Designing a minibinder for an NAD binding domain

How does a small protein cover a surface that offers both greasy side chains and bare backbone? The target here, the NAD binding domain of a 6-phosphogluconate dehydrogenase family protein from Mycobacteriales, posed that problem. Its site combined a strand edge, available for hydrogen bonding, with helices rich in leucine and isoleucine and a scattering of charged residues.

The target sequence: MCVLGLGLIGGSIMRATAAAGREVFGYNRSVEGAHGARTEGFDASTDLSATLNRAADIEALIVLAVPMPALPNMLAHIRESAPTVR

The starting binder, 70 residues long: SIEEEFEGTGRVAALVYDPERDEITLYIYEKSPSGRSFFRRTMPKSNLKEAIERIFRAAGIPSEEVEVVQ

Predicted starting complex, target first:
């Protein structure tokens, strides 16, 4: 499972997936958010293109977990970063 | 839209949080050779466990393995 956005909701998804014993990795735009997840032992990155390519390679379910105001910017960033996920 | 950005992907999900209403909207998009399916449901944020259980079902993870901390 690939989680885009590691705020409150994305963090909950990531923790629940790991607790179920399944592979999970995430993306967060801010270094602080990605670092926080990594200190909890999760695989998190600030590189959206690399994250999307990894998800495509293993056919992971992609989950967007963002507040509504952030959704347009996330979608625009995805469009710029990940032609291979299409 | 979410669907347009992931048109080539077989499955994608979204959990979008509306801080003004304290609600979450669950989106699940699936594409198959025969067509597409779409699921959308808005629910209170307190229903986050149910939303994650639906995401797990789409990912093939049994729902009894879901442990959500709010």

All structures and binding effects here were computed rather than measured, and could be mistaken.

In the starting model, the binder's first strand paired with the target backbone from Ile62 to Met68. Its first helix lay against the target's Leu71, Leu75 and Ile78, while its second covered the target's Met1, Ile13 and Ala16. Each mutant was made from the best design so far, the incumbent, and compared with it.

1. As a variant of the starting design, G10R was a stronger predicted binder. Gly10, in a binder loop, had made no lasting contact, whereas arginine brushed the target's Pro83, Val85 and Arg86. The gain may have come from that extra reach or from a less flexible backbone. This mutant became the incumbent.

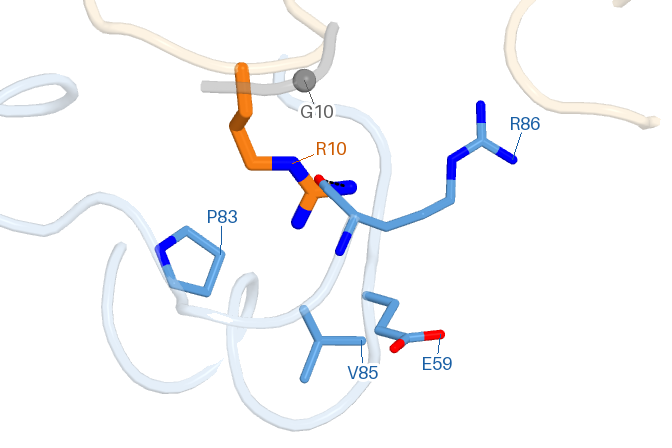
G10R near target Glu59, Pro83, Val85 and Arg86, with the old binder overlaid on the new pose, the old side chain gray, the new one orange and target residues blue. Dashes in these pictures mark polar contacts in a single prediction; the text goes by what most predictions agree on, which may be fewer bonds.

2. Applied to this binder, V12A was predicted to be highly detrimental. Val12, on the first strand, had rested against the target's Ile62, but alanine only grazed that residue and Leu61. Trimming the side chain probably left a gap in the packing, and new contacts elsewhere, including a salt bridge from binder Arg10 to target Glu59, did not compensate.

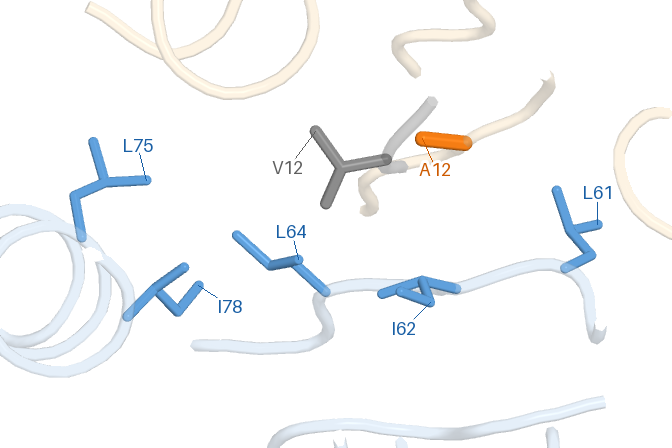
V12A among target Leu61, Ile62, Leu64, Leu75 and Ile78.

3. F6W was worth a look, because it impaired modelled binding. Phe6, in the binder's first helix, had leaned on the target's Leu75, while tryptophan found no consistent partner. The larger ring may not have fitted the same space.

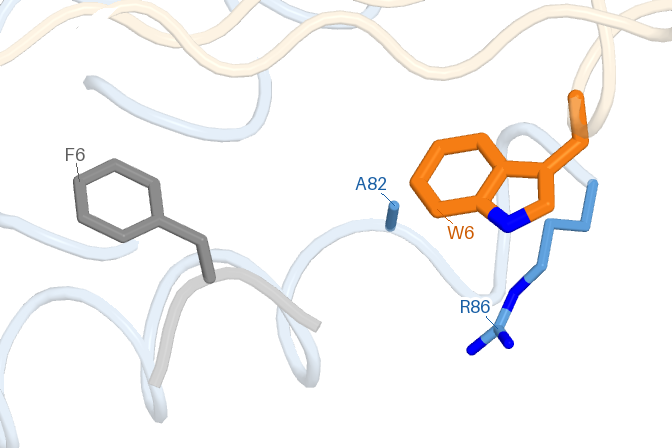
F6W near target Ala82 and Arg86, with the old binder overlaid on the new pose.

4. The computed effect of E5Y on binding was negative. Glu5, also in the first helix, had touched the target's Pro72 and made a backbone hydrogen bond with its Arg79. Tyrosine lay against target Leu75 and Ile78 instead. Contacts shifted along the binder's first strand too, suggesting that accommodating the ring disturbed the wider fit.

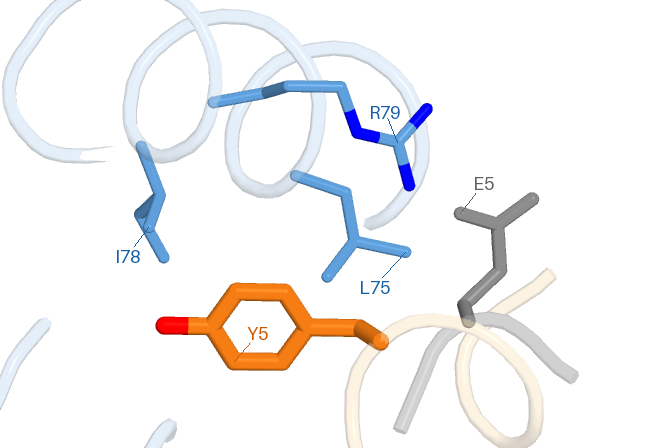
E5Y beside target Leu75, Ile78 and Arg79, with the old binder overlaid on the new pose.

5. Compared with the incumbent, I24V was a weaker binder in the prediction. Both side chains at this second-strand position only skimmed the target's Ile9. Elsewhere, the binder's Ala13, Ile52 and Ile55 lost packing against the target's Val63, Ser12 and Met1, respectively, so Ile24 may have supported the binding face from behind.

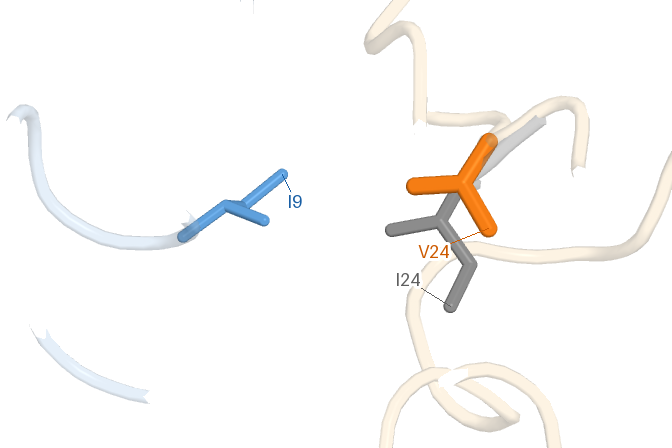
I24V near target Ile9.

6. Together, E7Q and R10I were predicted to be severely detrimental. The binder's loop residues Glu7 and Arg10 had made only glancing contacts, the former with target Arg79 and the latter around target Val85. The mutant could not be placed reliably on the target, leaving no contacts to interpret and no way to divide the blame.

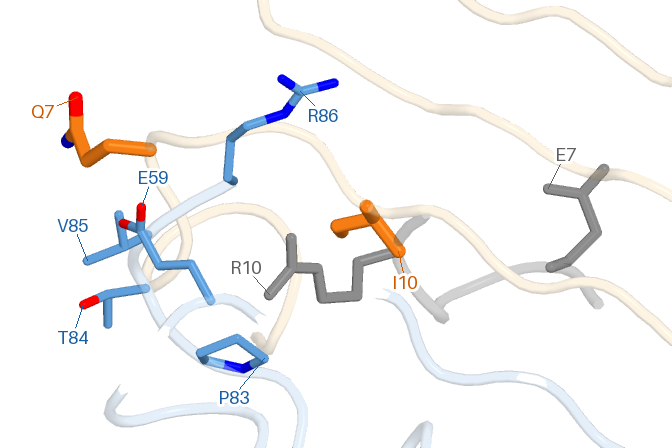
E7Q and R10I overlaid on the earlier design's pose, near target Glu59 and Pro83 through Arg86.

7. A14L was of interest because it sharply impaired predicted binding. Alanine and leucine at this first-strand position both met the target's Leu64, but the mutant lost the contact between binder Ile2 and target Leu71. Extra bulk at a spot that was already filled may have nudged the first helix aside.

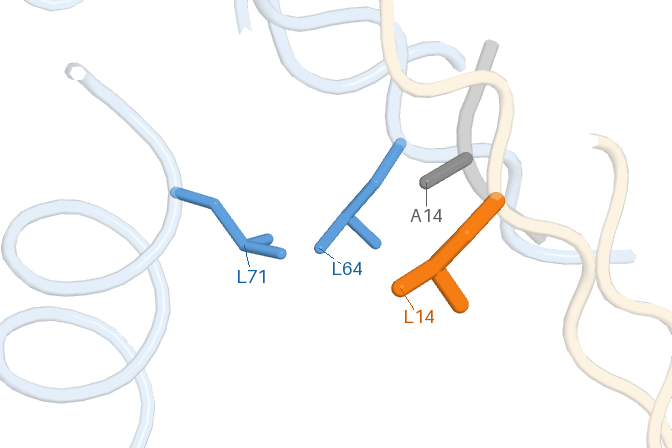
A14L beside target Leu64 and Leu71.

8. The modelled effect of K45Y on binding was positive. Lys45, in a binder loop, had scarcely reached the target's Leu8, whereas tyrosine settled against both Leu8 and Ile9. An aromatic ring offers such nonpolar side chains a broad face, which apparently outweighed the loss of binder Leu48's contact with target Ile9. K45Y joined G10R in the incumbent.

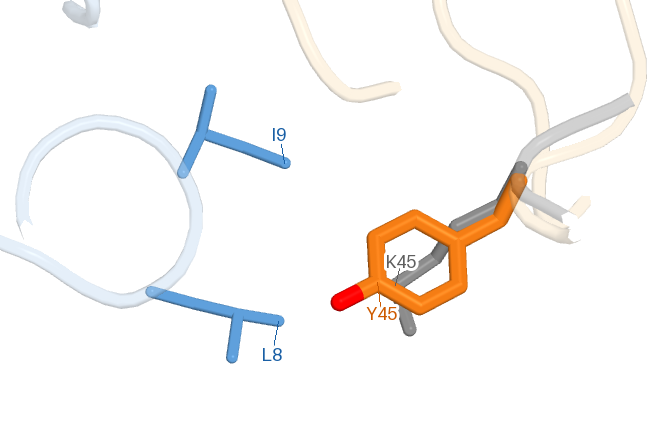
K45Y beside target Leu8 and Ile9.

9. The mutant carrying A14I and I52M was a much weaker predicted binder. In the incumbent, Ala14 had met target Leu64, and Ile52 in the second helix had covered target Ser12 and Ile13. No trustworthy bound arrangement emerged for the mutant. Crowding at position 14 would agree with A14L, but the methionine could also have contributed.

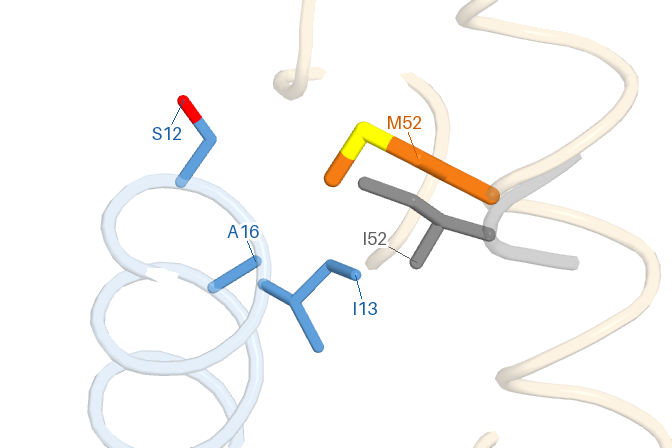
I52M near target Ser12, Ile13 and Ala16.

10. Applied to the incumbent, A13F was predicted to harm binding. This first-strand residue kept its backbone hydrogen bonds to the target's Ile62 and Leu64, along with its packing against Val63. The ring also reached target Leu61, but binder Ala59 lost contact with that same leucine, so phenylalanine may have displaced an existing partner.

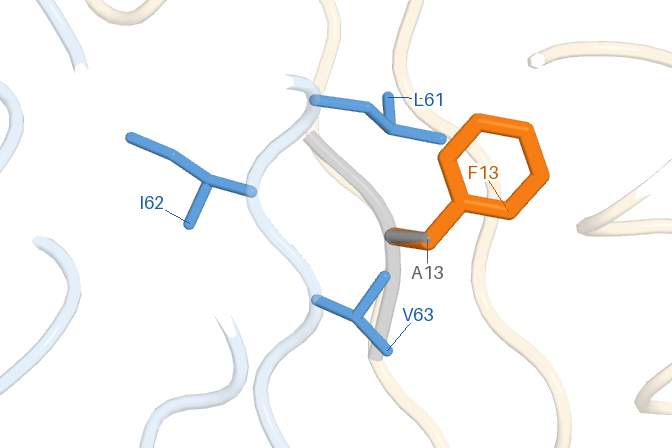
A13F beside target Leu61, Ile62 and Val63.

11. E5A was worth a look, because it hardly moved predicted binding. Alanine gave up glutamate's contact with target Pro72 and its salt bridge to target Arg79, but kept the backbone hydrogen bond and touched target Leu75. The charge pair therefore seemed dispensable. With no clear gain, the incumbent retained Glu5.

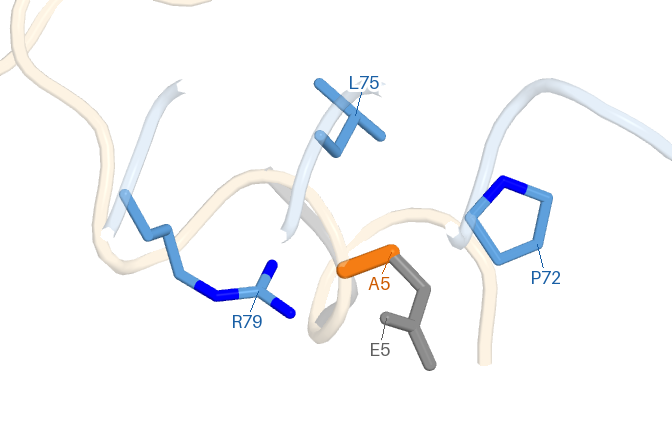
E5A near target Pro72, Leu75 and Arg79.

12. The combined effect of E30R and E65K on computed binding was positive. Position 30, on the binder's second strand, had no persistent target contact before or after. At loop position 65, lysine kept the contact with target Ala20 but lost glutamate's salt bridge to target Arg22. These contacts did not explain the gain, and neither substitution was tested alone. Both were carried forward.

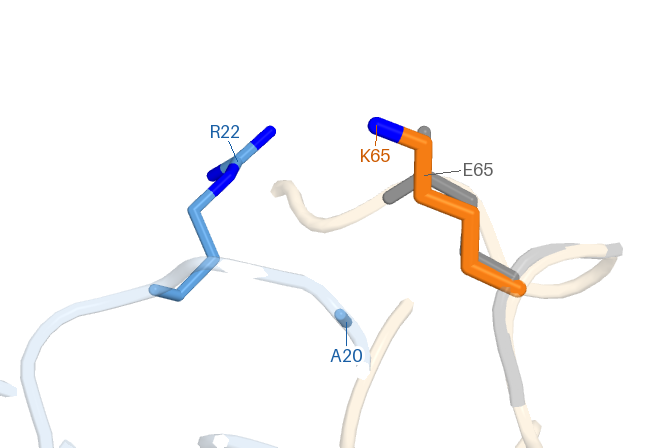
E65K near target Ala20 and Arg22.

13. As a variant of the new incumbent, E5V was a far weaker predicted binder. Valine exchanged glutamate's contacts with target Pro72 and Arg79 for Leu75 and Ile78. Meanwhile, binder Phe6 shifted off target Leu75, and binder Thr9 and Val12 lost target Ile78. Since alanine had been tolerated, this rearrangement was a likelier cause than the missing charge.

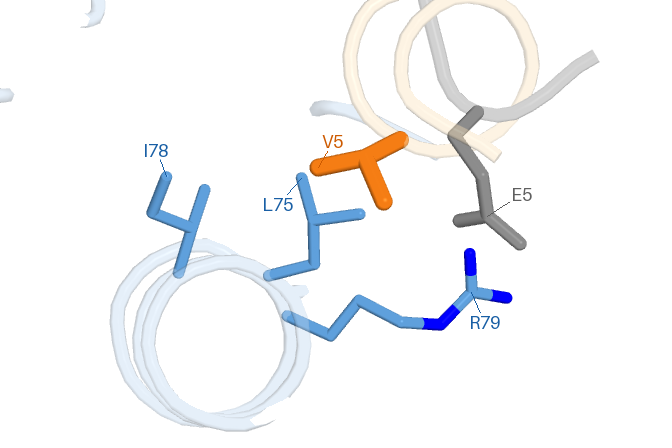
E5V beside target Leu75, Ile78 and Arg79, with the old binder overlaid on the new pose.

14. V66A was predicted to be strongly detrimental to binding. Neither residue in this binder loop engaged the target consistently, yet the first helix's contacts changed, with Glu5 leaving target Pro72 and Phe6 leaving target Leu75. The effect seemed indirect, perhaps arising from looser packing within the binder.

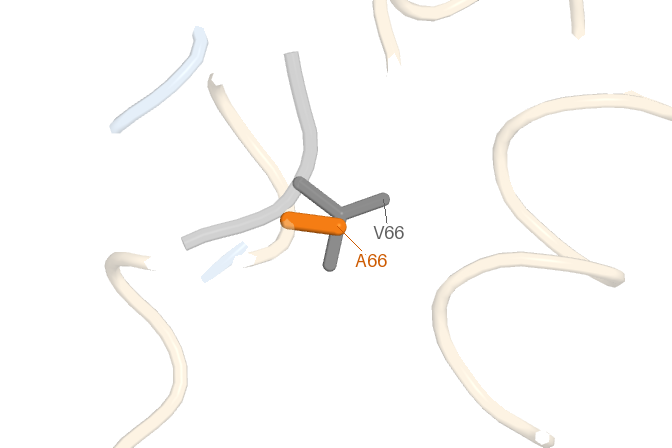
V66A, with no target residue close enough to be drawn.

15. Y17F deserved attention because it impaired computed binding. Tyr17, on the binder's first strand, had lain across the target's Leu8 and Ile9, while phenylalanine met only Ile9. The two differ by just a hydroxyl group, which may have helped position the ring, although it showed no hydrogen bond to the target.

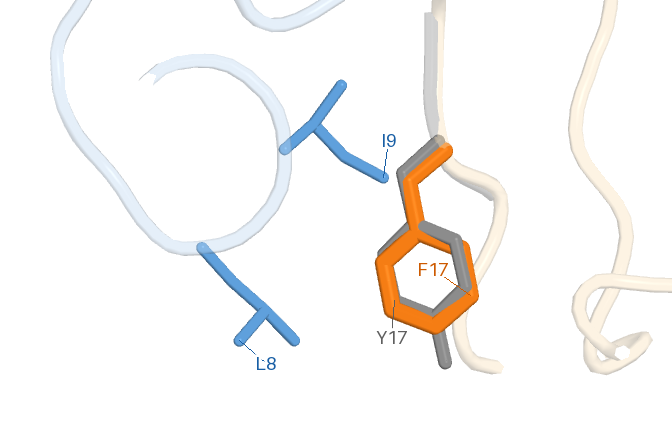
Y17F beside target Leu8 and Ile9.

16. The predicted effect of I2M on binding was neutral. Methionine took over isoleucine's contact between the binder's first helix and the target's Leu71, with some reshuffling nearby. Either nonpolar side chain appeared adequate, and the incumbent kept Ile2.

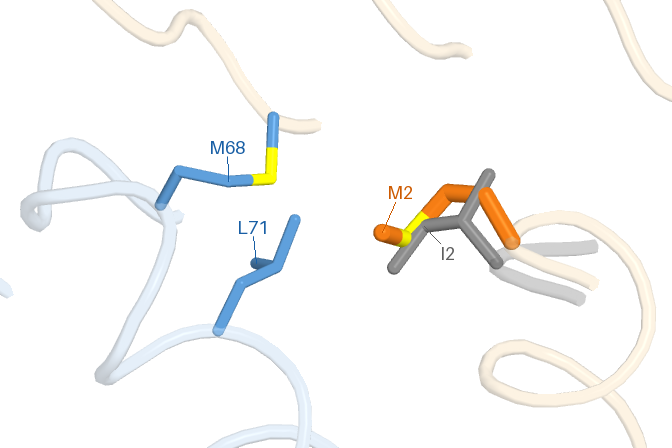
I2M near target Met68 and Leu71.

17. Relative to the incumbent, S37T was modelled as an about equally effective binder. Neither serine nor threonine at this third-strand position held a contact with the target, so the added methyl group presumably had little to affect. It was not adopted.

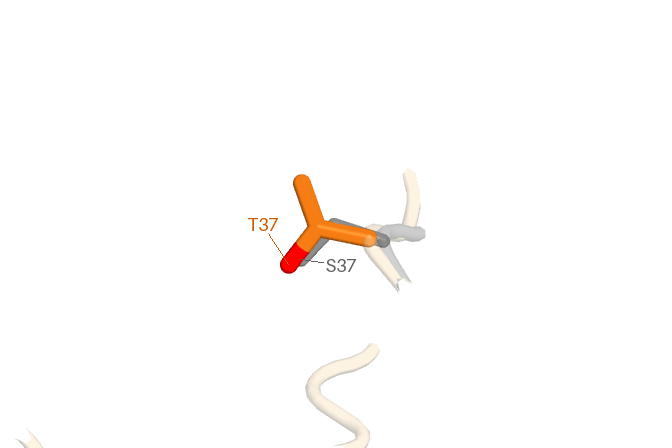
S37T, with no target residue near enough to show.

18. Applied to this binder, P33E was predicted to be neutral. The loop position lacked a regular target partner with either residue, which may explain why trading a rigid proline for a charged glutamate mattered so little. The incumbent was unchanged.

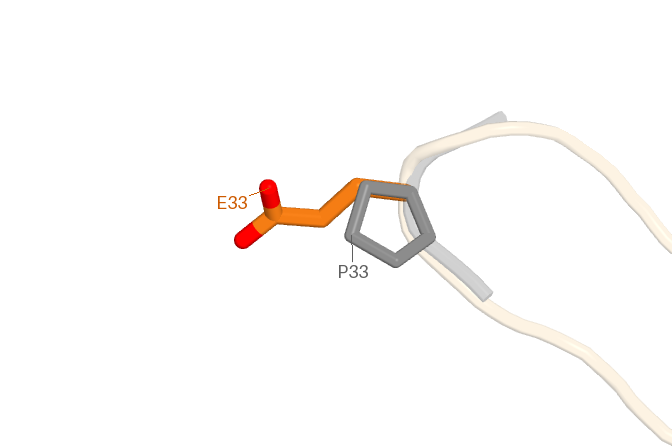
P33E, with no target residue within drawing distance.

19. E5L was worth a look, because it greatly impaired predicted binding. Leucine pressed against the target's Leu75, Ile78 and Arg79, giving up the Pro72 contact and the polar bonds to Arg79. Like tyrosine and valine, and unlike alanine, it reached Ile78 and lost the backbone hydrogen bond, suggesting a less favorable seating of the binder's first helix.

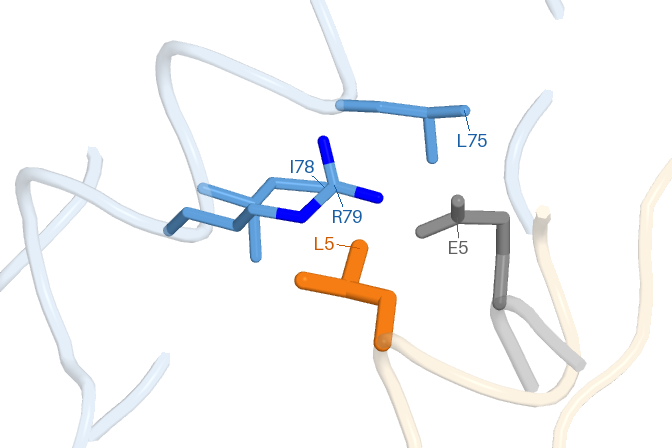
E5L beside target Leu75, Ile78 and Arg79, with the old binder overlaid on the new pose.

The best design overall was mutant 12, which carried G10R, E30R, K45Y and E65K. It was predicted to bind far better than the starting design, and its interface was modelled with confidence.

Its sequence: SIEEEFEGTRRVAALVYDPERDEITLYIYRKSPSGRSFFRRTMPYSNLKEAIERIFRAAGIPSEKVEVVQ

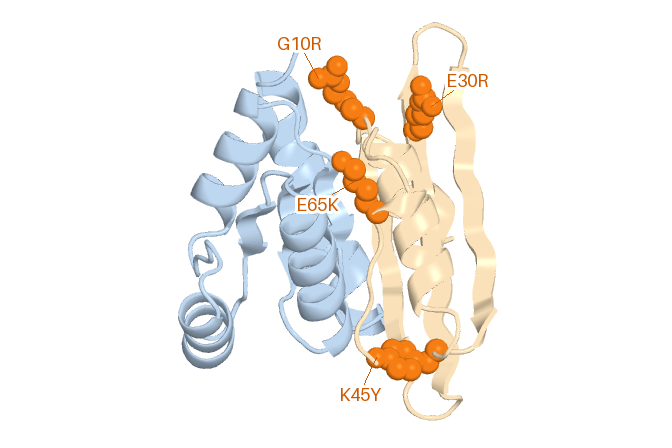
The final complex, with the target pale blue, the binder pale orange and the side chains changed by G10R, E30R, K45Y and E65K as orange spheres.

What did this target want from a binder? The predictions favored a central strand paired with the target's Ile62 and Leu64 and carrying closely sized side chains: alanine at binder positions 13 and 14, and valine at 12. Over the target's Leu8 and Ile9, they favored tyrosine at binder positions 17 and 45. The binder's Ile52, Ile55, Phe56 and Ala59 supplied further nonpolar cover, although none was varied alone.

In the binder's first helix, the models accepted isoleucine or methionine at position 2 and glutamate or alanine at 5, and preferred phenylalanine to tryptophan at 6. Arginine did better than glycine at loop position 10, while the binder's Arg30 and Lys65 were supported only as a pair.

The predictions argued against adding bulk at binder positions 13 and 14, placing hydrophobic residues larger than alanine at 5, or trimming the binder's Val12, Ile24 or Val66, even though the last two had little or no direct contact. Added nonpolar surface was favored where it covered the target's Leu8 and Ile9, and disfavored where it seemed to compete with packing already in place.